# Interface edits in a minibinder against a Bacteroidota dehydrogenase

The target is a dehydrogenase from Bacteroidota, or possibly one domain of it.

Target sequence: MKTKKNLILTIAFLAIQITNAQTDLELITTTLNDYIEGTANGNPDKLKKAFHPDFNLYTITSDSLWIRSGREYISNVKKGEKNNRIGRIISIDYEKDAAIAKAEIIIPNWRIFTDYFLLLKYKGEWKIVHKSYTWREYPKSEK

Starting binder sequence: ERKRFRLEIVKDNEDFIFIKAIAGGLGLLYLQDKKEYKLKIAVIPEEEAKKMSDEELLELVKKK

Predicted structure:
């Protein structure tokens, strides 16, 4: 049986290991946050961090598939411009090096977007590789 | 191992939205400030999250 002193050191070491662990959940959520904050605060560098280089986004508009590259999307971000939008992550589902996530992006008095993300762990980092999305009109208030 | 998290709104007011998911051995805490649109996250062990009230969890993520 280990001495009392050795047991205390072992427990403290394990506690330090546990508190310093960075989980895939934290990494995925951080990538989604980089997207949400990057669009809300006009930060193209956060968007570059969140997107895989080959990321595309997809929606149906005017009965056609509309595709934009991540680079085109980032190029249209006005650096430093705040946009009145609230991001709410709805779900995260992952296994090993693949994930899906769902979020709402709420823009008051305009639209609520529903975003469906696919993520992969790419070179040790979680990256968004696909976003499909739709929207609905923001509800009118009775005021 | 597959991990599934469905985030639930804990508090949603004019200042922030606070969302959590406690499952799969983990507790995810997510806070978005509605004034500056900044997000704070914390991930803690599920058994630690289960010992805390929603108000205690909110105060924890606010410090991030």
């Amino acid at each position: 049986m280990k001495t009392k002193k050795n047991l205390i050191l072992t427990i403290a070491f394990l506690a330090i290991q546990i508190t310093n662990a960075q989980t895939d959940l934290e990494l995925i959520t951080t990538t989604l946050n980089d997207y949400i904050e990057g669009t809300a605060n006009g930060n193209p560098d956060k968007l570059k961090k969140a997107f895989h280089p080959d990321f595309n986004l997809y929606t149906i508009t005017s009965d056609s598939l509309w595709i934009r590259s991540g680079r085109e999307y980032i190029s249209n971000v006005k650096k430093g411009e705040k946009n009145n939008r609230i991001g709410r992550i709805i779900s995260i589902d992952y296994e090993k090096d693949a994930a899906i996530a769902k979020a709402e992006i709420i823009i008051p008095n305009w639209r609520i977007f529903t975003d469906y993300f696919l993520l992969l762990k790419y070179k040790g980092e979680w990256k968004i590789v696909h976003k499909s999305y739709t929207w609905r009109e923001y509800p009118k208030s009775e005021k | 191992e597959r991990k599934r998290f469905r985030l639930e709104i804990v508090k949603d007011n004019e200042d922030f939205i606070f969302i959590k998911a406690i499952a799969g051995g983990l507790g995810l805490l997510y806070l978005q400030d509605k004034k500056e649109y900044k997000l704070k996250i914390a991930v803690i062990p599920e058994e630690e999250a289960k010992k805390m009230s929603d108000e205690e969890l909110l105060e924890l993520v606010k410090k991030k």

All structures and effects on binding described here are predicted by computation, and none is measured.

## The paired strand and the helical face

Step 1, F5Y, leaves predicted affinity about the same, so the starting design remains the baseline. On the binder's first strand, either ring lies against target L25 and Y94 while the backbone hydrogen-bonds to target I92. The added hydroxyl finds no partner.

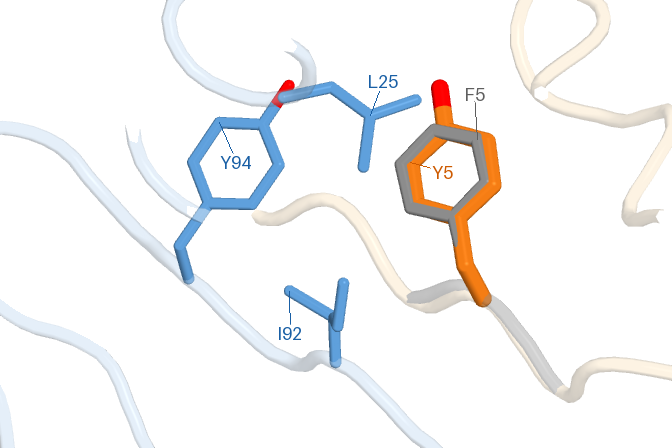
F5Y with target L25, I92 and Y94, showing the old side chain in gray, the new one in orange and target residues in blue. Throughout, dashed lines are the polar contacts of just the one model drawn; a bond that most other predictions lack is treated as absent in the text.

With I41M in step 2, the modelled interaction is essentially unchanged, and the edit is not kept. This fifth-strand position touches helical target residues T29 and T30, and the longer methionine also reaches E26. Elsewhere, binder E36 loses its links to target N41 and K82.

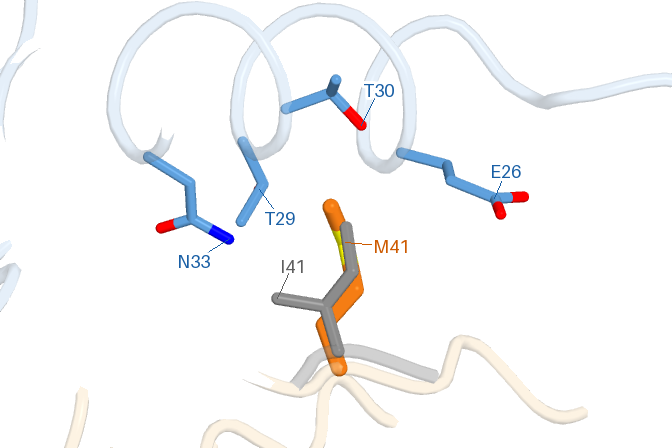
I41M with target E26, T29, T30 and N33.

Step 3 tries K3L, and predicted affinity is lower. The first-strand lysine rests against target Y94 and pairs with its backbone, whereas the variant cannot be placed reliably. Leucine offers the same backbone groups, so the loss may reflect removing a positive charge near the target's acidic D93 and E95.

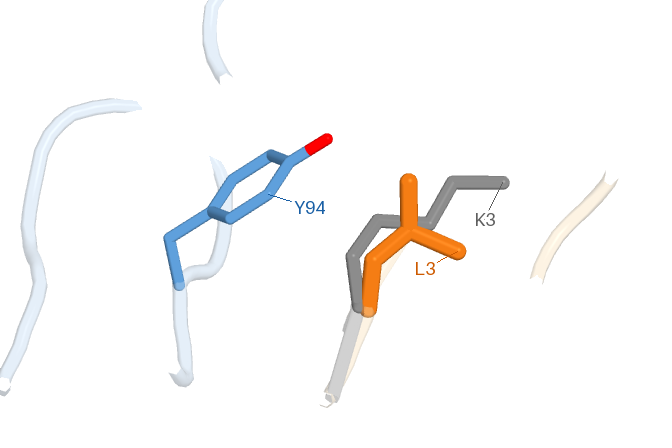
K3L beside target Y94.

The modelled interaction gets weaker with L7G in step 4. From a binder loop, leucine contacts target I89 and I90 and hydrogen-bonds to the I90 backbone. The variant has no dependable placement, plausibly because glycine removes the nonpolar side chain and loosens the loop.

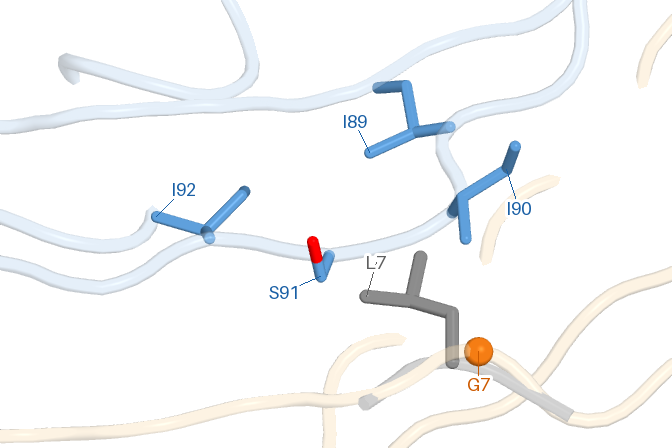
L7G with target I89, I90, S91 and I92.

## The target loop and the strand that follows it

In step 5, Y37G lowers predicted affinity. The fifth-strand tyrosine lies against target A40, N84 and R85 and hydrogen-bonds to N84. With glycine the binding mode is uncertain, suggesting that the ring helps anchor the binder between the target's helix and loop.

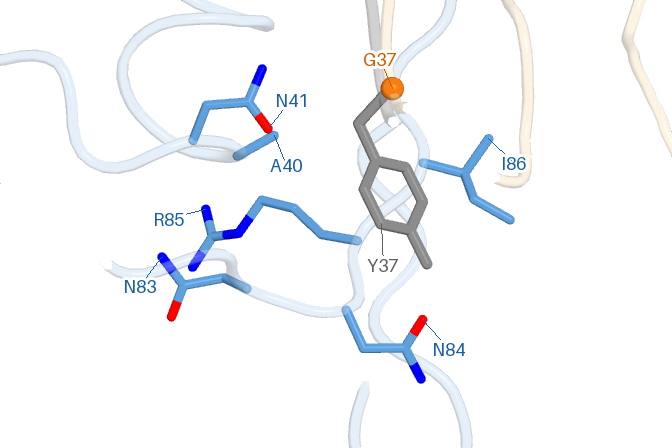
Y37G with target A40, N41, N83, N84, R85 and I86.

In step 6, Y30L gives higher predicted affinity and becomes the baseline. This fourth-strand position gives up a hydrogen bond to the target G87 backbone but stays against I89. Binder L7 gains contact with target S91, while binder I41 leaves target T30. A smaller, wholly nonpolar side chain may fit better beside I89.

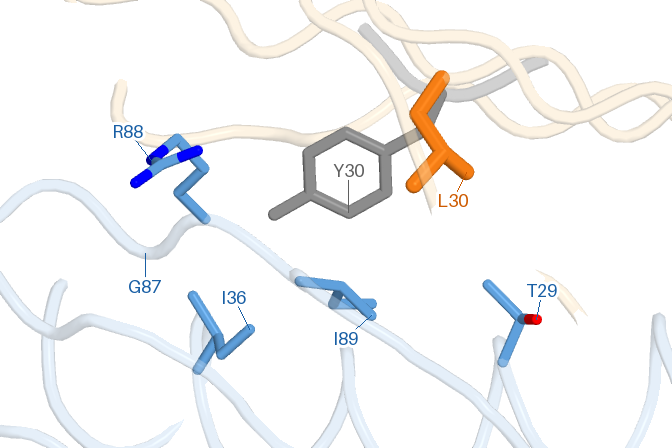
Y30L with target T29, I36, G87, R88 and I89.

Step 7 adds L7S to this baseline, and the modelled interaction gets weaker. Serine keeps the backbone pairing and adds hydrogen bonds to the backbone of target I89 and I90, but its packing shrinks from I89, I90 and S91 to I90 alone. The polar bonds apparently do not replace leucine's hydrophobic coverage.

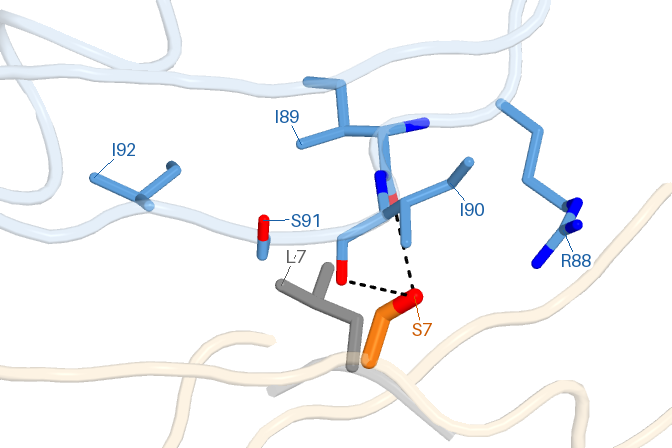
L7S with target R88, I89, I90, S91 and I92.

## The binder's N-terminal segment and the periphery

Predicted affinity is much lower with K3E in step 8. Lysine's contacts with target Y94 give way to an unresolved arrangement. Repulsion from target D93 and E95 would fit charge reversal costing more than neutral leucine, although the baselines differ and K3 itself shows no salt bridge.

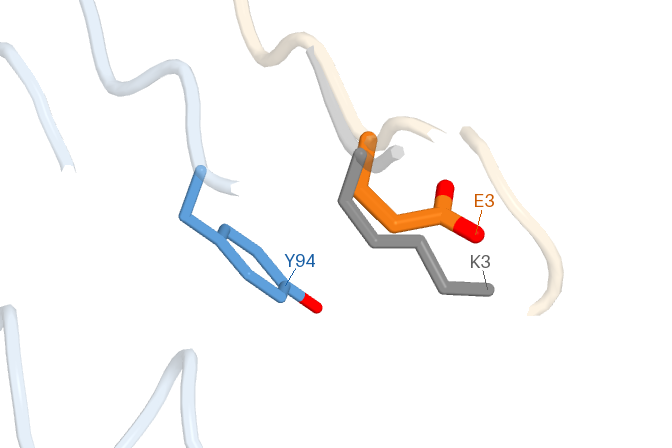
K3E beside target Y94.

Step 9, F5A, makes the modelled interaction much weaker. Phenylalanine spans target L25 and Y94, while the alanine variant yields no trustworthy complex. Since tyrosine is tolerated, the position probably needs the broad surface that a ring supplies.

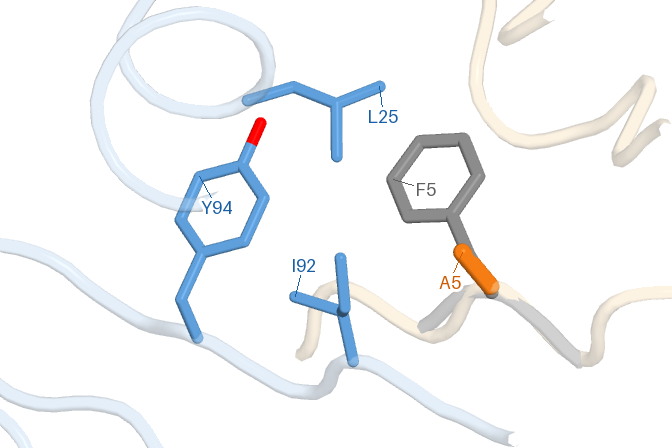
F5A overlaid on the baseline pose, with target L25, I92 and Y94.

For L7I in step 10, predicted affinity is far lower. Leucine fits against target I89, I90 and S91, but its isomer leaves the binder's position in doubt. Hydrophobicity alone seems insufficient, and branching next to the backbone may disturb the pairing with I90.

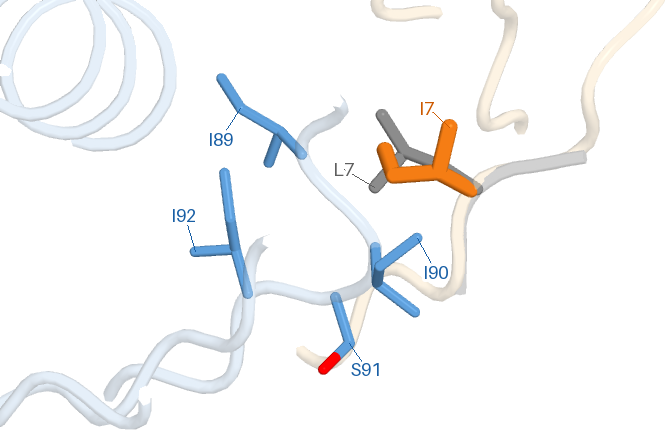
L7I with target I89, I90, S91 and I92.

Step 11 introduces K50E, with no appreciable change in predicted affinity, and the baseline stands. Neither residue on this binder helix makes lasting contact with the target, which probably explains why charge reversal is tolerated here.

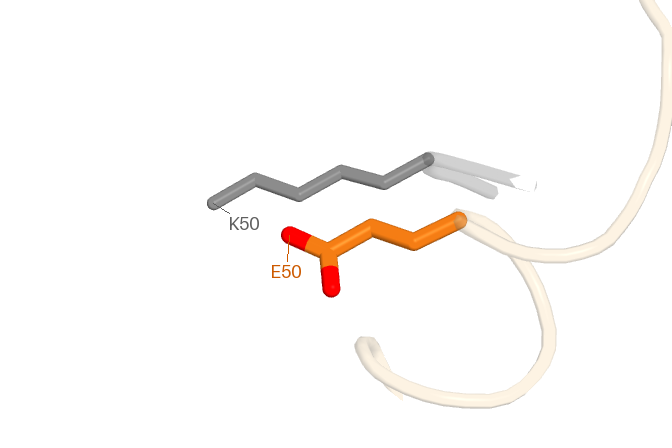
K50E, with no target residue near enough to draw.

The modelled interaction holds about steady with E1V in step 12, and the edit is not carried forward. Both glutamate and valine at the binder's terminus only graze target Y94 and E95, so their chemistry appears to matter little.

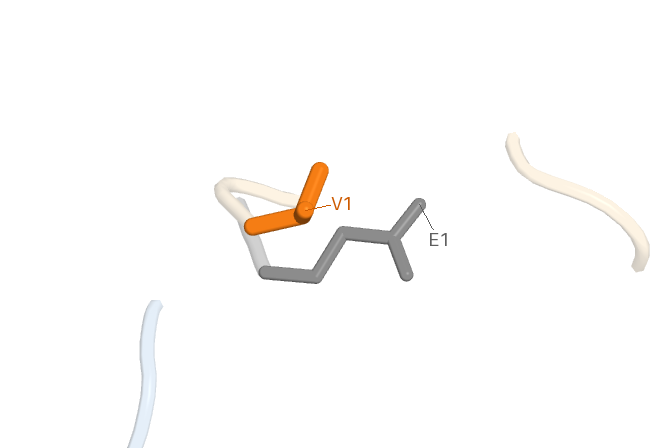
E1V, with no target residue near enough to draw.

## The surface around target R88 and I89

Step 13, I9F, lowers predicted affinity. The second-strand isoleucine touches target R88, and phenylalanine extends to I90 as well. Other gains include a salt bridge from binder D12 to R88, but binder I19 and L30 lose their respective contacts with target R88 and I89. The larger ring may displace useful neighbouring packing.

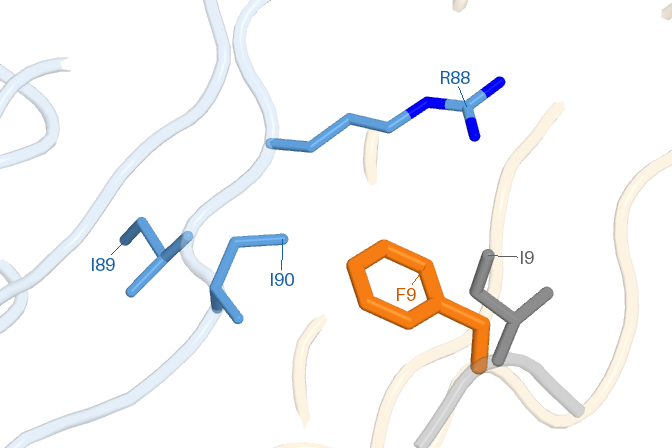
I9F with target R88, I89 and I90.

With L7Y in step 14, the modelled interaction gets far weaker. No credible arrangement replaces leucine's fit against target I89, I90 and S91, perhaps because the ring is too bulky. Together with glycine, serine and isoleucine, this points to a site selective for leucine's size and shape.

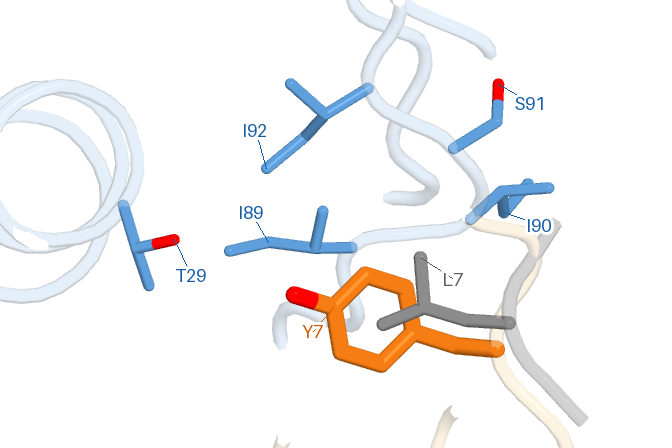
L7Y with target T29, I89, I90, S91 and I92.

## Where the target helix meets the loop

Step 15 tests Q32Y, and predicted affinity is higher, so the edit joins Y30L in the baseline. On the fourth strand, glutamine touches target G87, whereas tyrosine lies against I36, R85 and I86 and hydrogen-bonds to the R85 backbone. Nearby contacts also shift, with binder Y37 gaining target K82 and N83 but leaving R85. The new tyrosine seems suited to a site that mixes nonpolar side chains with exposed backbone.

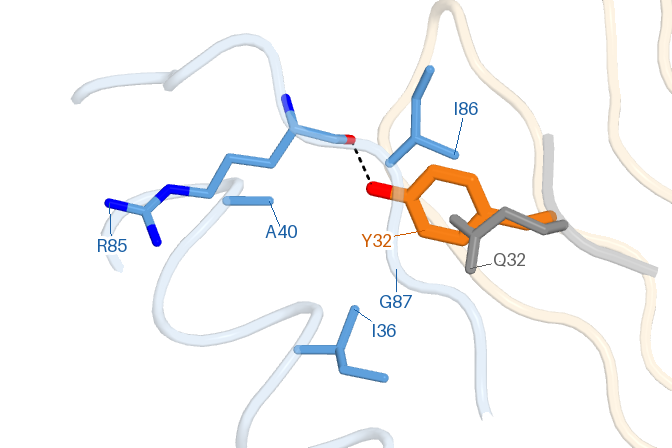
Q32Y with target I36, A40, R85, I86 and G87.

In step 16, L39M makes the modelled interaction much stronger and is carried forward. This fifth-strand position retains its contact with target N33 and its backbone hydrogen bond to target E37, and now reaches I89 too. Binder I41 also gains target N33, while binder R4 loses a salt bridge to target D93. The likely benefit is that flexible, unbranched methionine spans the target's helix and strand.

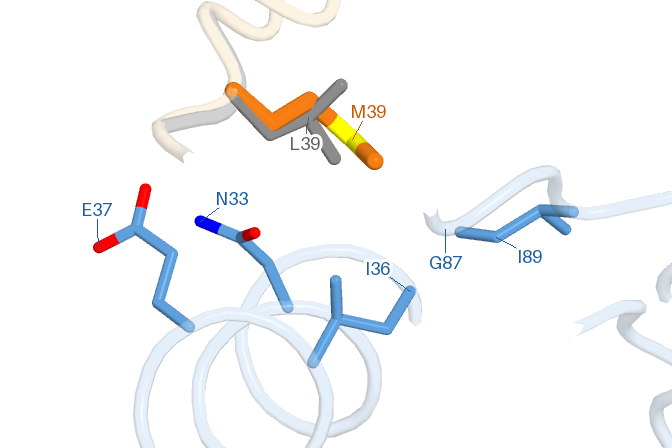
L39M with target N33, I36, E37, G87 and I89.

Predicted affinity is much lower with Y37N in step 17. In this baseline, tyrosine contacts target A40, K82 and N84, and its backbone hydrogen-bonds to target N41. The variant's placement is uncertain, and asparagine is probably too small to cover that surface despite its capacity for hydrogen bonding.

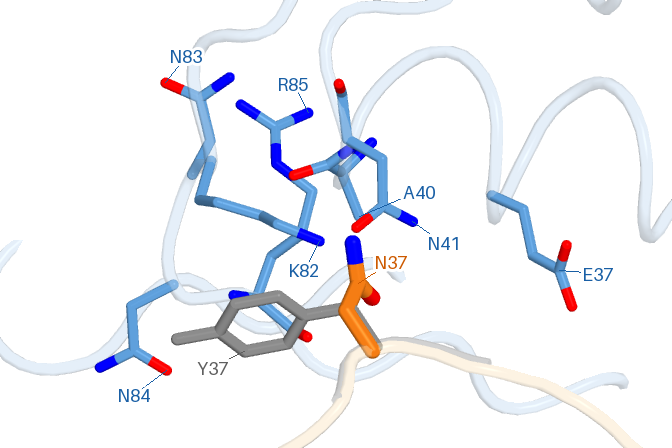
Y37N overlaid on the baseline pose, with target E37, A40, N41, K82, N83, N84 and R85.

Step 18, Y37K, leaves the modelled interaction far weaker. The same tyrosine contacts give way to a poorly defined complex. Lysine might be repelled by target K82 and R85, but the lack of a broad ring is an explanation that also fits glycine and asparagine.

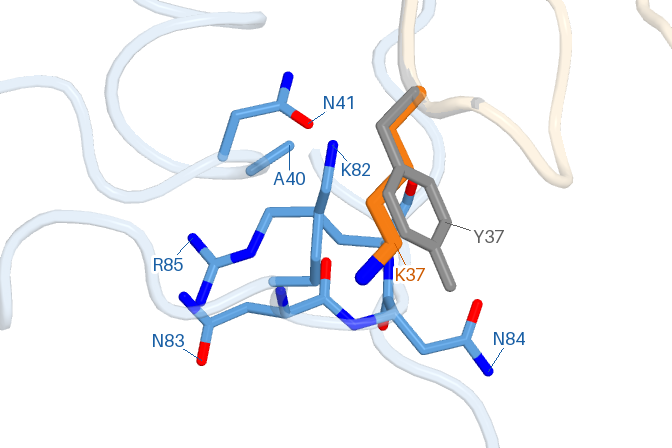
Y37K overlaid on the baseline pose, with target A40, N41, K82, N83, N84 and R85.

## The interface as a whole

The best design of the series is Y30L+Q32Y+L39M, whose predicted affinity is much higher than that of the start and whose interface is modelled with confidence.

Final binder sequence: ERKRFRLEIVKDNEDFIFIKAIAGGLGLLLLYDKKEYKMKIAVIPEEEAKKMSDEELLELVKKK

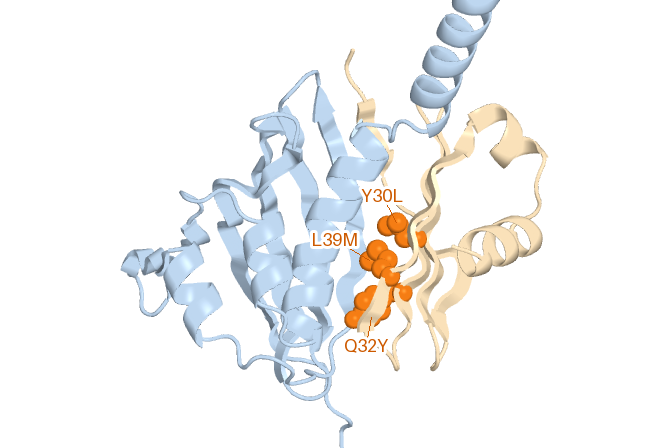
The final complex, with the target in pale blue, the binder in pale orange and side chains that differ from the start as orange spheres.

The predictions favor a binder whose positions 3, 5 and 7 pair with the backbone of target Y94, I92 and I90. Among the residues tried, they prefer lysine at 3, phenylalanine or tyrosine at 5, and leucine at 7. Beside target R88 and I89, they favor the aliphatic binder residues I9 and L30 over aromatic rings, with M39 reaching between target N33 and I89. Toward the target loop, they favor tyrosine at binder positions 32 and 37.

The binder changes to avoid, by these predictions, are leucine or especially glutamate at 3, truncation to alanine at 5, phenylalanine at 9, and every tested replacement of L7 or Y37. The edits at positions 1, 41 and 50 make little difference. Overall, side-chain fit appears to count for more than added polar bonds, which accompany lower predicted affinity in both L7S and I9F.